The target is the transcription regulator PadR N-terminal domain-containing protein from Gordonia.

Target sequence: MTTIAHAAIRVHILGITLQSDVSEHRLLEELRRRGYRVQPSDLRLALDDIVRRGLIERHDTMRRCRNRRTYEATPAGRMAWADECRALSKFTHEVFGTQLPPLPAQVGLDDSQAWSSAPRRQNGETKTSRATGQRAF

Starting minibinder sequence: MTPEERLKQLKKDMRETLRKIEKRVKEHKALEGKPGYNPASSDFWYDMITLVFKDMELKQQIEETEAEL

In silico complex, binder last:
């Protein structure tokens, strides 16, 4: 596994953990789906490194006497992800003469609206939707 | 496989990867200004990360293989 491949794995971890609090198992599954040959030990080392750098945060939750460990990107991790996306945009400009639109500030710069490590109820007057009573199909 | 044969295959793979990058960028840009366009689409950025890092890996392997000749 090259140094470049290890960097790609770290960037993918940042992107996945930006969207939600994610377990190691789900991270491994997502990386393998993208074609990376990642052993659990390699992923754990990468996660430890990224946590040490302050880019993701490790959460340990006790559920039914079981320790559940998950990861979620920090504000610094969100900025690192945005920086990488800007570097990709520069690459596409240099190679193809095409500029990608910049990331919206809400995705790359706001730390509280796109980032949530705790459950937060939104005010959704959405009544209970019933998929039941639909056709059995 | 000889270094010459490996180099030929790597260069072919690199051209294919660059073609995929260009196609993916054009597809994303073609949505600009249309309803539902999301410049922060995670699928697009995941695809770009995968492809661009693959291009970088292939470039490194080409350079290493050329040094063997």
């Amino acid at each position: 596994m090259t140094t470049i491949a290890h960097a790609a794995i770290r960037v993918h971890i940042l992107g996945i953990t930006l969207q939600s609090d994610v377990s190691e198992h789900r991270l491994l599954e997502e990386l393998r789906r993208r074609g990376y040959r990642v052993q659990p030990s390699d992923l754990r080392l990468a996660l430890d490194d990224i946590v040490r750098r302050g880019l993701i945060e490790r959460h340990d939750t006790m559920r039914r006497c079981r320790n559940r460990r998950t990861y979620e990107a920090t504000p610094a991790g969100r900025m690192a992800w945005a920086d990488e996306c800007r570097a990709l945009s520069k690459f596409t400009h240099e190679v193809f003469g095409t500029q990608l639109p910049p990331l919206p500030a809400q995705v790359g710069l706001d730390d509280s609206q796109a980032w949530s490590s705790a459950p937060r109820r939104q005010n959704g007057e959405t009544k209970t939707s019933r998929a039941t009573g639909q056709r059995a199909f | 496989m000889t270094p010459e044969e490996r180099l030929k295959q790597l260069k072919k793979d690199m051209r294919e990867t660059l073609r995929k990058i260009e196609k993916r960028v054009k597809e994303h840009k073609a949505l600009e200004g249309k309803p539902g366009y999301n410049p922060a689409s995670s699928d697009f950025w995941y695809d770009m990360i995968t492809l661009v890092f693959k291009d970088m890996e292939l470039k490194q392997q080409i350079e290493e293989t050329e040094a063997e000749l």

All structures and effects on binding described here are computed by a predictive model, not measured.

## Candidate 1: Y37V

With the starting design as the template, Y37V in the binder's second helix ranks worse. Binder Tyr37 only grazes Pro101 in a target loop, yet with valine the model cannot place the binder reliably. So faint a contact does not explain the predicted loss.

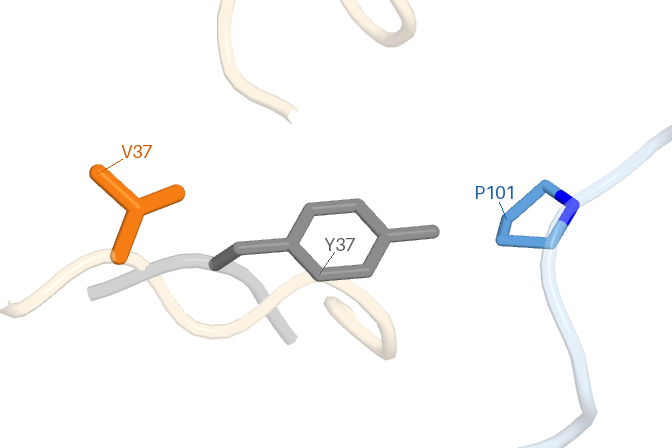
Y37V beside target Pro101, with the old side chain in gray, the new one in orange and the target in blue. These views use one predicted model apiece and draw its polar contacts as dashes; the discussion ignores those that don't recur across predictions.

## Candidate 2: E22K

E22K reverses a charge on the first helix, and the ranking is essentially unchanged. Binder Glu22 rests against target Phe96, whereas lysine finds no lasting partner. Elsewhere, binder Trp45 gains a contact with target Pro104, while binder Val25 leaves target Leu100 and binder Lys29 loses its hydrogen bond to the backbone of target Gln99. These changes may offset one another or simply matter little. The template keeps glutamate.

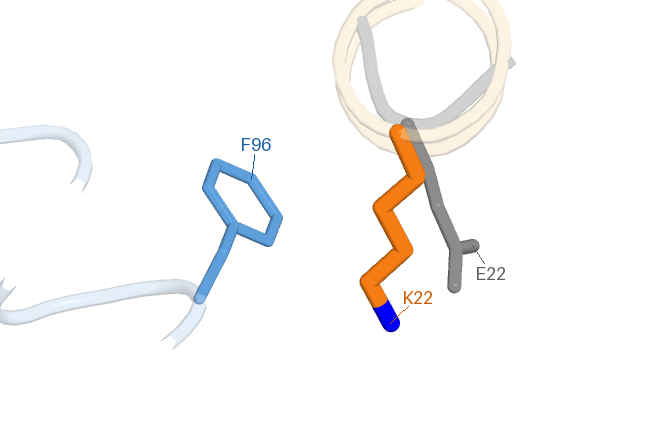
E22K near target Phe96, with the old binder superimposed on the new pose.

## Candidate 3: F53M

The modelled interface deteriorates with F53M, in the second helix. The ring of binder Phe53 lies against Ile4, Ala7, Ala8 and Val11, a nonpolar patch on a target helix. Methionine is also hydrophobic, but it is flexible and has no flat face, so it may cover this patch less well. The candidate's placement is too uncertain to assign new contacts.

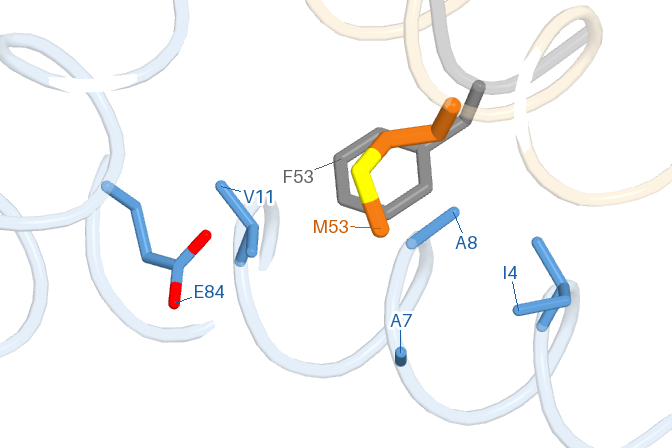
F53M with target Ile4, Ala7, Ala8 and Val11.

## Candidate 4: M56Y

M56Y, one turn farther along the helix, brings a predicted loss. Binder Met56 touches target Ile4, and the tyrosine variant has no dependable docking arrangement. A rigid ring with a polar tip may be harder to accommodate here than a pliable methionine.

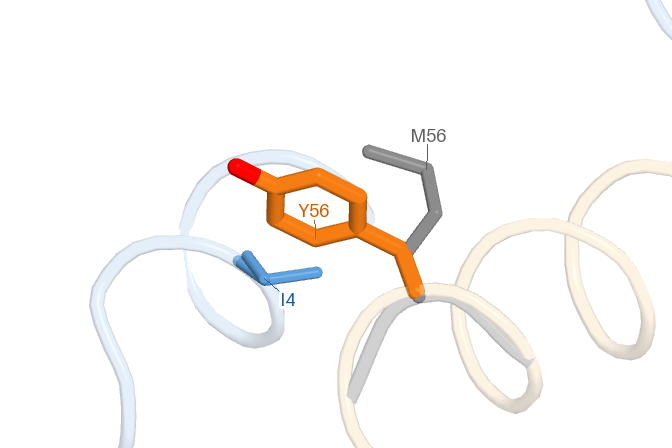
M56Y beside target Ile4, with the variant superimposed on the template's pose.

## Candidate 5: Q60L

Toward the end of the second helix, Q60L is inferior by the score. Binder Gln60 also leans on target Ile4. Leucine would seem a natural partner for isoleucine, but the model no longer settles on a bound position, and the original contact does not reveal why.

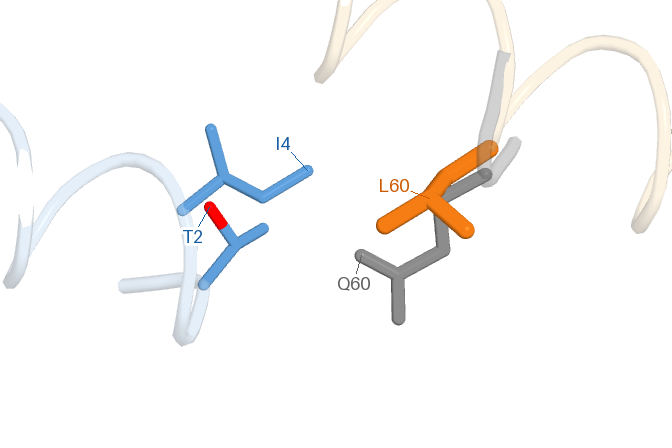
Q60L with target Thr2 and Ile4.

## Candidate 6: F53V

F53V is predicted to destabilize the complex. Binder Phe53 spans the target patch from Ile4 to Val11, and valine probably lacks the reach to do the same. Its branching close to the backbone also makes it less suited to a helix. Both explanations are inferences, since the new pose is unreliable.

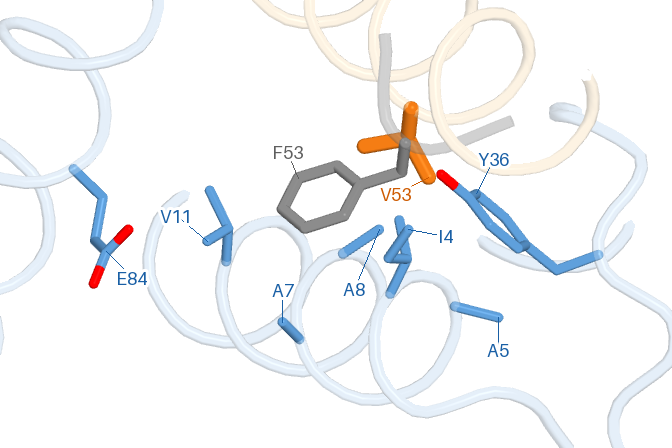
F53V amid target residues including Ile4, Ala7, Ala8 and Val11.

## Candidate 7: V25F

Enlarging a first-helix side chain with V25F makes the design rank worse. Binder Val25 sits against Thr98 and Leu100 in the target's loop. Phenylalanine may crowd that loop, although the model gives no trustworthy arrangement in which to check this. The starting design is still the template.

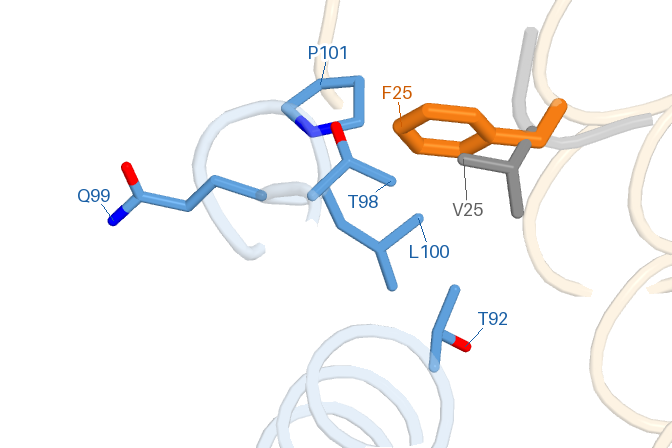
V25F with target Thr92, Thr98, Gln99, Leu100 and Pro101.

## Candidate 8: D55A

D55A, in the second helix, produces a large predicted gain. Binder Asp55 only brushes target Phe91, while alanine, in a shifted pose, sits against target Phe96. Binder Met14 also reaches Phe96, and binder Ile49 and Phe53 add contacts with target Cys85 and Leu88, respectively. In exchange, binder Ile21, Val25 and Lys29 lose their respective links to target Phe96, Leu100 and the Gln99 backbone.

A carboxylate is costly to strip of water, and aromatic neighbors offer it little in return. A small, uncharged, helix-favoring alanine probably lets the two nonpolar surfaces fit together better. This candidate becomes the template.

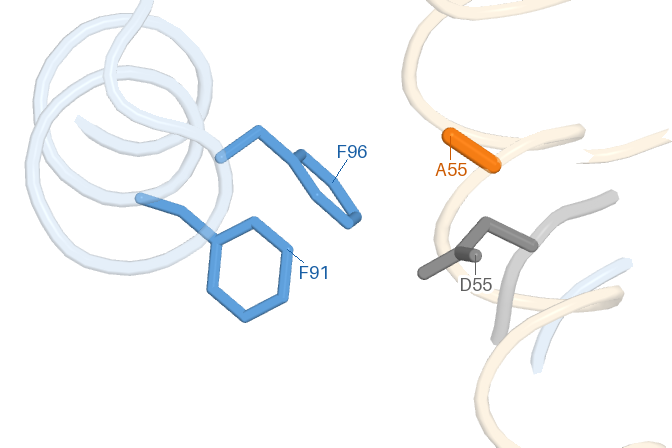
D55A with target Phe91 and Phe96.

## Candidate 9: F53I

On the new template, F53I ranks far worse. Binder Phe53 now touches target Leu88 as well as Ile4, Ala7, Ala8 and Val11, bridging two helical segments. With isoleucine, the binder's position becomes uncertain. Hydrophobicity alone appears insufficient here, which points to the shape of the ring.

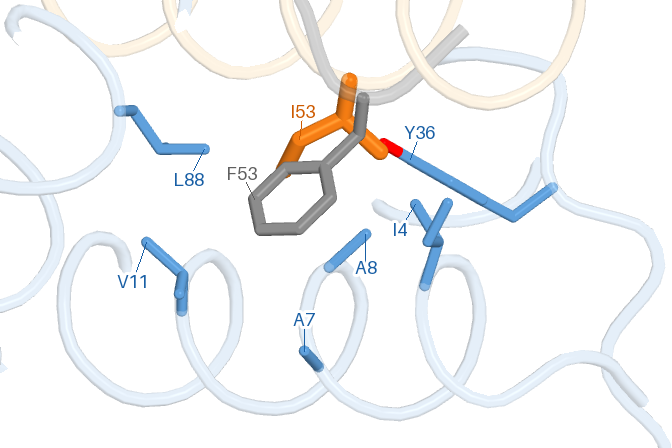
F53I with target residues including Ile4, Ala8, Val11 and Leu88.

## Candidate 10: A55Y

The modelled interface deteriorates sharply with A55Y. Where binder Ala55 touches target Phe96, tyrosine reaches target Phe91 and Val95 as well. The pose shifts, however. Binder Ile21 and Val52 gain contacts with target Phe96 and Phe91, while binder Met14, Pro39 and Ile49 part from target Phe96, Pro104 and Cys85, respectively.

The bulky ring may win its local contacts at the expense of the overall fit. Both aspartate and tyrosine rank below alanine, suggesting that this position suits something small and nonpolar.

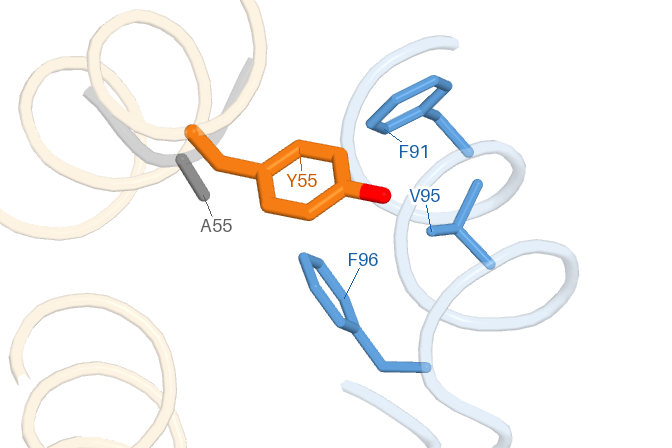
A55Y with target Phe91, Val95 and Phe96.

## Candidate 11: M48K

M48K, in the second helix, causes a large predicted loss. Binder Met48 lies against target Leu100, whereas lysine meets Pro101 instead. Binder Trp45 also loses target Trp81 and Cys85, and binder Val52 loses target Leu88. A likely reading is that a charge fits poorly in this hydrophobic cluster and disturbs the neighboring packing.

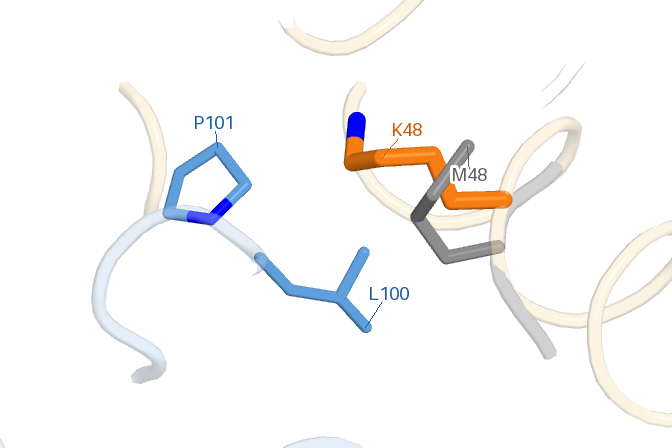
M48K beside target Leu100 and Pro101.

## Candidate 12: P39E

With P39E, near the beginning of the second helix, the modelled interface improves. Binder Pro39 touches target Pro104, but glutamate has no persistent target partner. The pose shifts, and binder Ala40 leaves Pro104 too.

The contacts do not explain the gain. Replacing proline may relax the backbone, and a negative charge is often favorable near a helix's amino end. The edit is kept, making the template D55A/P39E.

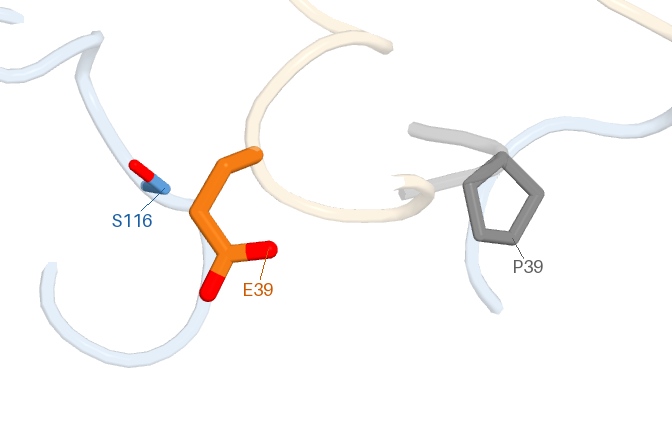
P39E with target Ser116, the old binder overlaid on the new pose.

## Candidate 13: W45Y

W45Y, an aromatic swap in the second helix, is inferior to the template by the score. Tyrosine keeps the partners of binder Trp45, namely target Trp81, Cys85, Leu100 and Leu103, and adds a hydrogen bond to the backbone of target Pro101. Binder Asn38, Phe44 and Tyr46 also gain contacts with target Pro104, Leu100 and Trp81, respectively.

These additions would not suggest a loss. Perhaps tryptophan's larger double ring fills the space between the target's helix and loop more completely.

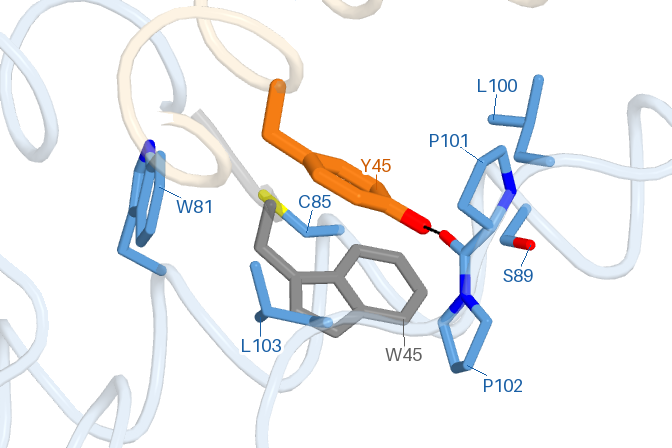
W45Y among target residues including Trp81, Cys85, Leu100, Pro101 and Leu103.

## Candidate 14: F53W

F53W is predicted to destabilize the complex greatly. Tryptophan retains target Ile4 and Ala8 but loses phenylalanine's contacts with Ala7, Val11 and Leu88. One turn away, binder Ile49 separates from target Trp81 and Cys85. The larger ring seems unable to seat itself in the same space and may hold the neighboring surfaces apart.

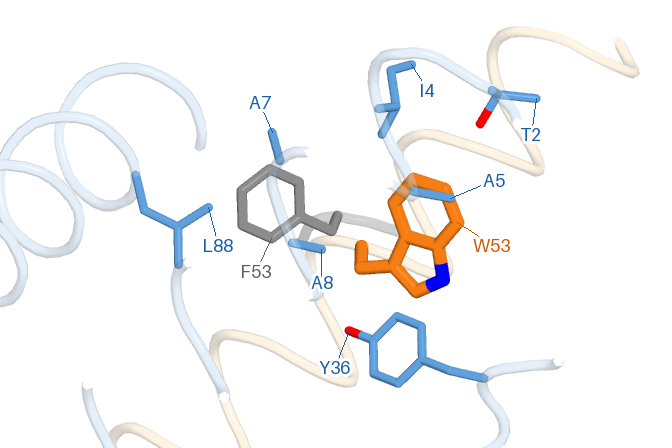
F53W with target residues including Ile4, Ala7, Ala8 and Leu88.

## Candidate 15: F53M

F53M, this time on the D55A/P39E template, ranks worse. Methionine preserves the contacts with target Ile4, Ala7, Ala8 and Leu88 but misses Val11, and binder Met56 and Gln60 both lose target Ile4. Since flexible, branched and larger replacements all rank below phenylalanine, the site appears to select for both size and shape.

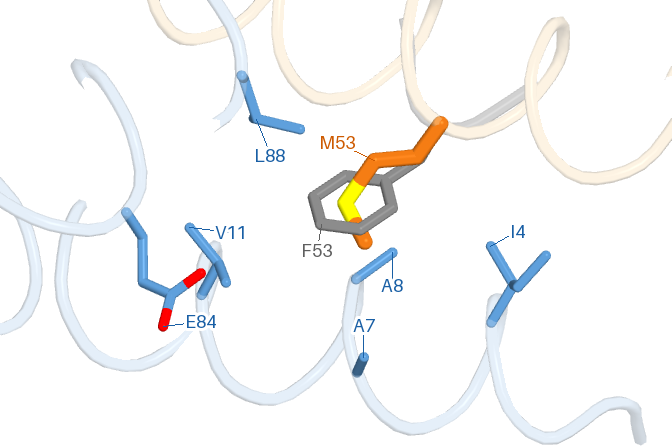
F53M with target residues including Ile4, Ala7, Ala8, Val11 and Leu88.

## Candidate 16: S42W

S42W, early in the second helix, leaves the ranking about level. Binder Ser42 touches target Trp115 in the template. In a shifted pose, tryptophan meets target Leu18, Trp81, Pro104 and Val107. Binder Trp45 also gains contacts with target Pro102 and Pro104, including a hydrogen bond to the Pro102 backbone. It is unclear why this broader contact brings no predicted advantage, and the edit is not carried forward.

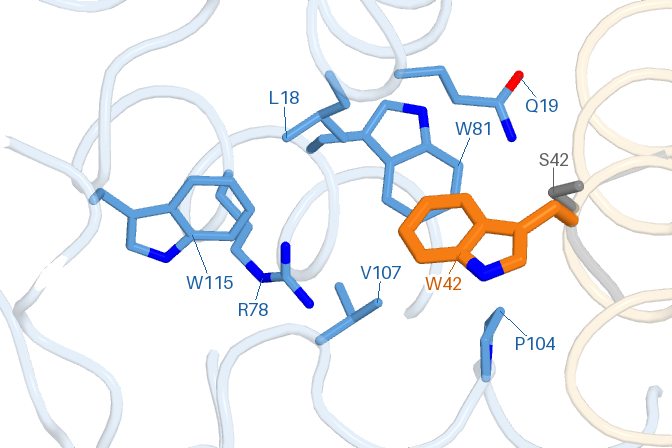
S42W with target residues including Leu18, Trp81, Pro104, Val107 and Trp115.

## Candidate 17: Y46D

Y46D, in the second helix, is predicted to stabilize the complex. Binder Tyr46 lies against target Gly15 and Gln19, hydrogen bonding to Gln19 and to the Gly15 backbone. Aspartate instead forms a hydrogen bond with target His12 and a salt bridge with target Arg34. Binder Met56 also gains a contact with target Leu88.

Compare binder position 55, where aspartate sits beside a nonpolar ring in the starting design. Here it has a positive charge and a hydrogen-bonding partner to meet, which probably accounts for the gain. The edit is kept.

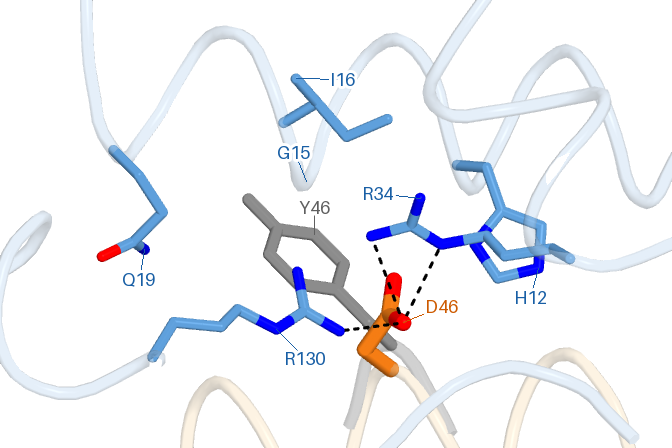
Y46D with target residues including His12, Gly15, Gln19 and Arg34.

## The resulting design

The best design of the series is D55A/P39E/Y46D. It ranks far better than the start, and the model is confident in its predicted interface.

Final sequence: MTPEERLKQLKKDMRETLRKIEKRVKEHKALEGKPGYNEASSDFWDDMITLVFKAMELKQQIEETEAEL

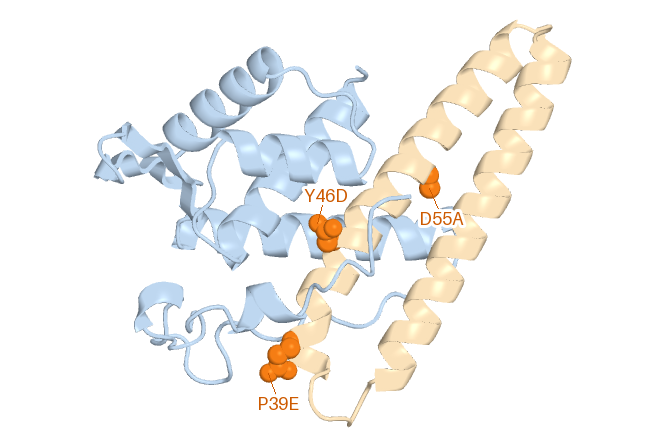
The final complex, with the target in pale blue, the binder in pale orange and the side chains that differ from the start as orange spheres.

## What the predictions favor

The predictions favor a binder whose second helix presents a closely fitted hydrophobic face. Phenylalanine is preferred at binder position 53, against target Ile4, Ala7, Ala8, Val11 and Leu88. Tryptophan is preferred at 45, against target Trp81, Cys85, Leu100 and Leu103. Position 48 suits nonpolar methionine beside target Leu100, and 55 suits a small alanine beside target Phe96. Binder Ile49 and Val52 extend this face, and first-helix Met14 and Leu18 cover target Phe96, although no edit tests these four.

Charge is favored where it finds a partner or stays clear of the target. Binder Asp46 pairs with target His12 and Arg34, while binder Glu39 needs no steady contact. Binder Thr50 and Glu57 supply further modelled hydrogen bonds to target His12 and Thr2, respectively.

On the binder, the predictions argue against lysine at 48, aspartate at 55, bulky rings at 25, 55 or 56, and every tested replacement of Tyr37, Trp45, Phe53 or Gln60. They favor side chains matched to the local shape and polarity of the target over those that merely touch more of it.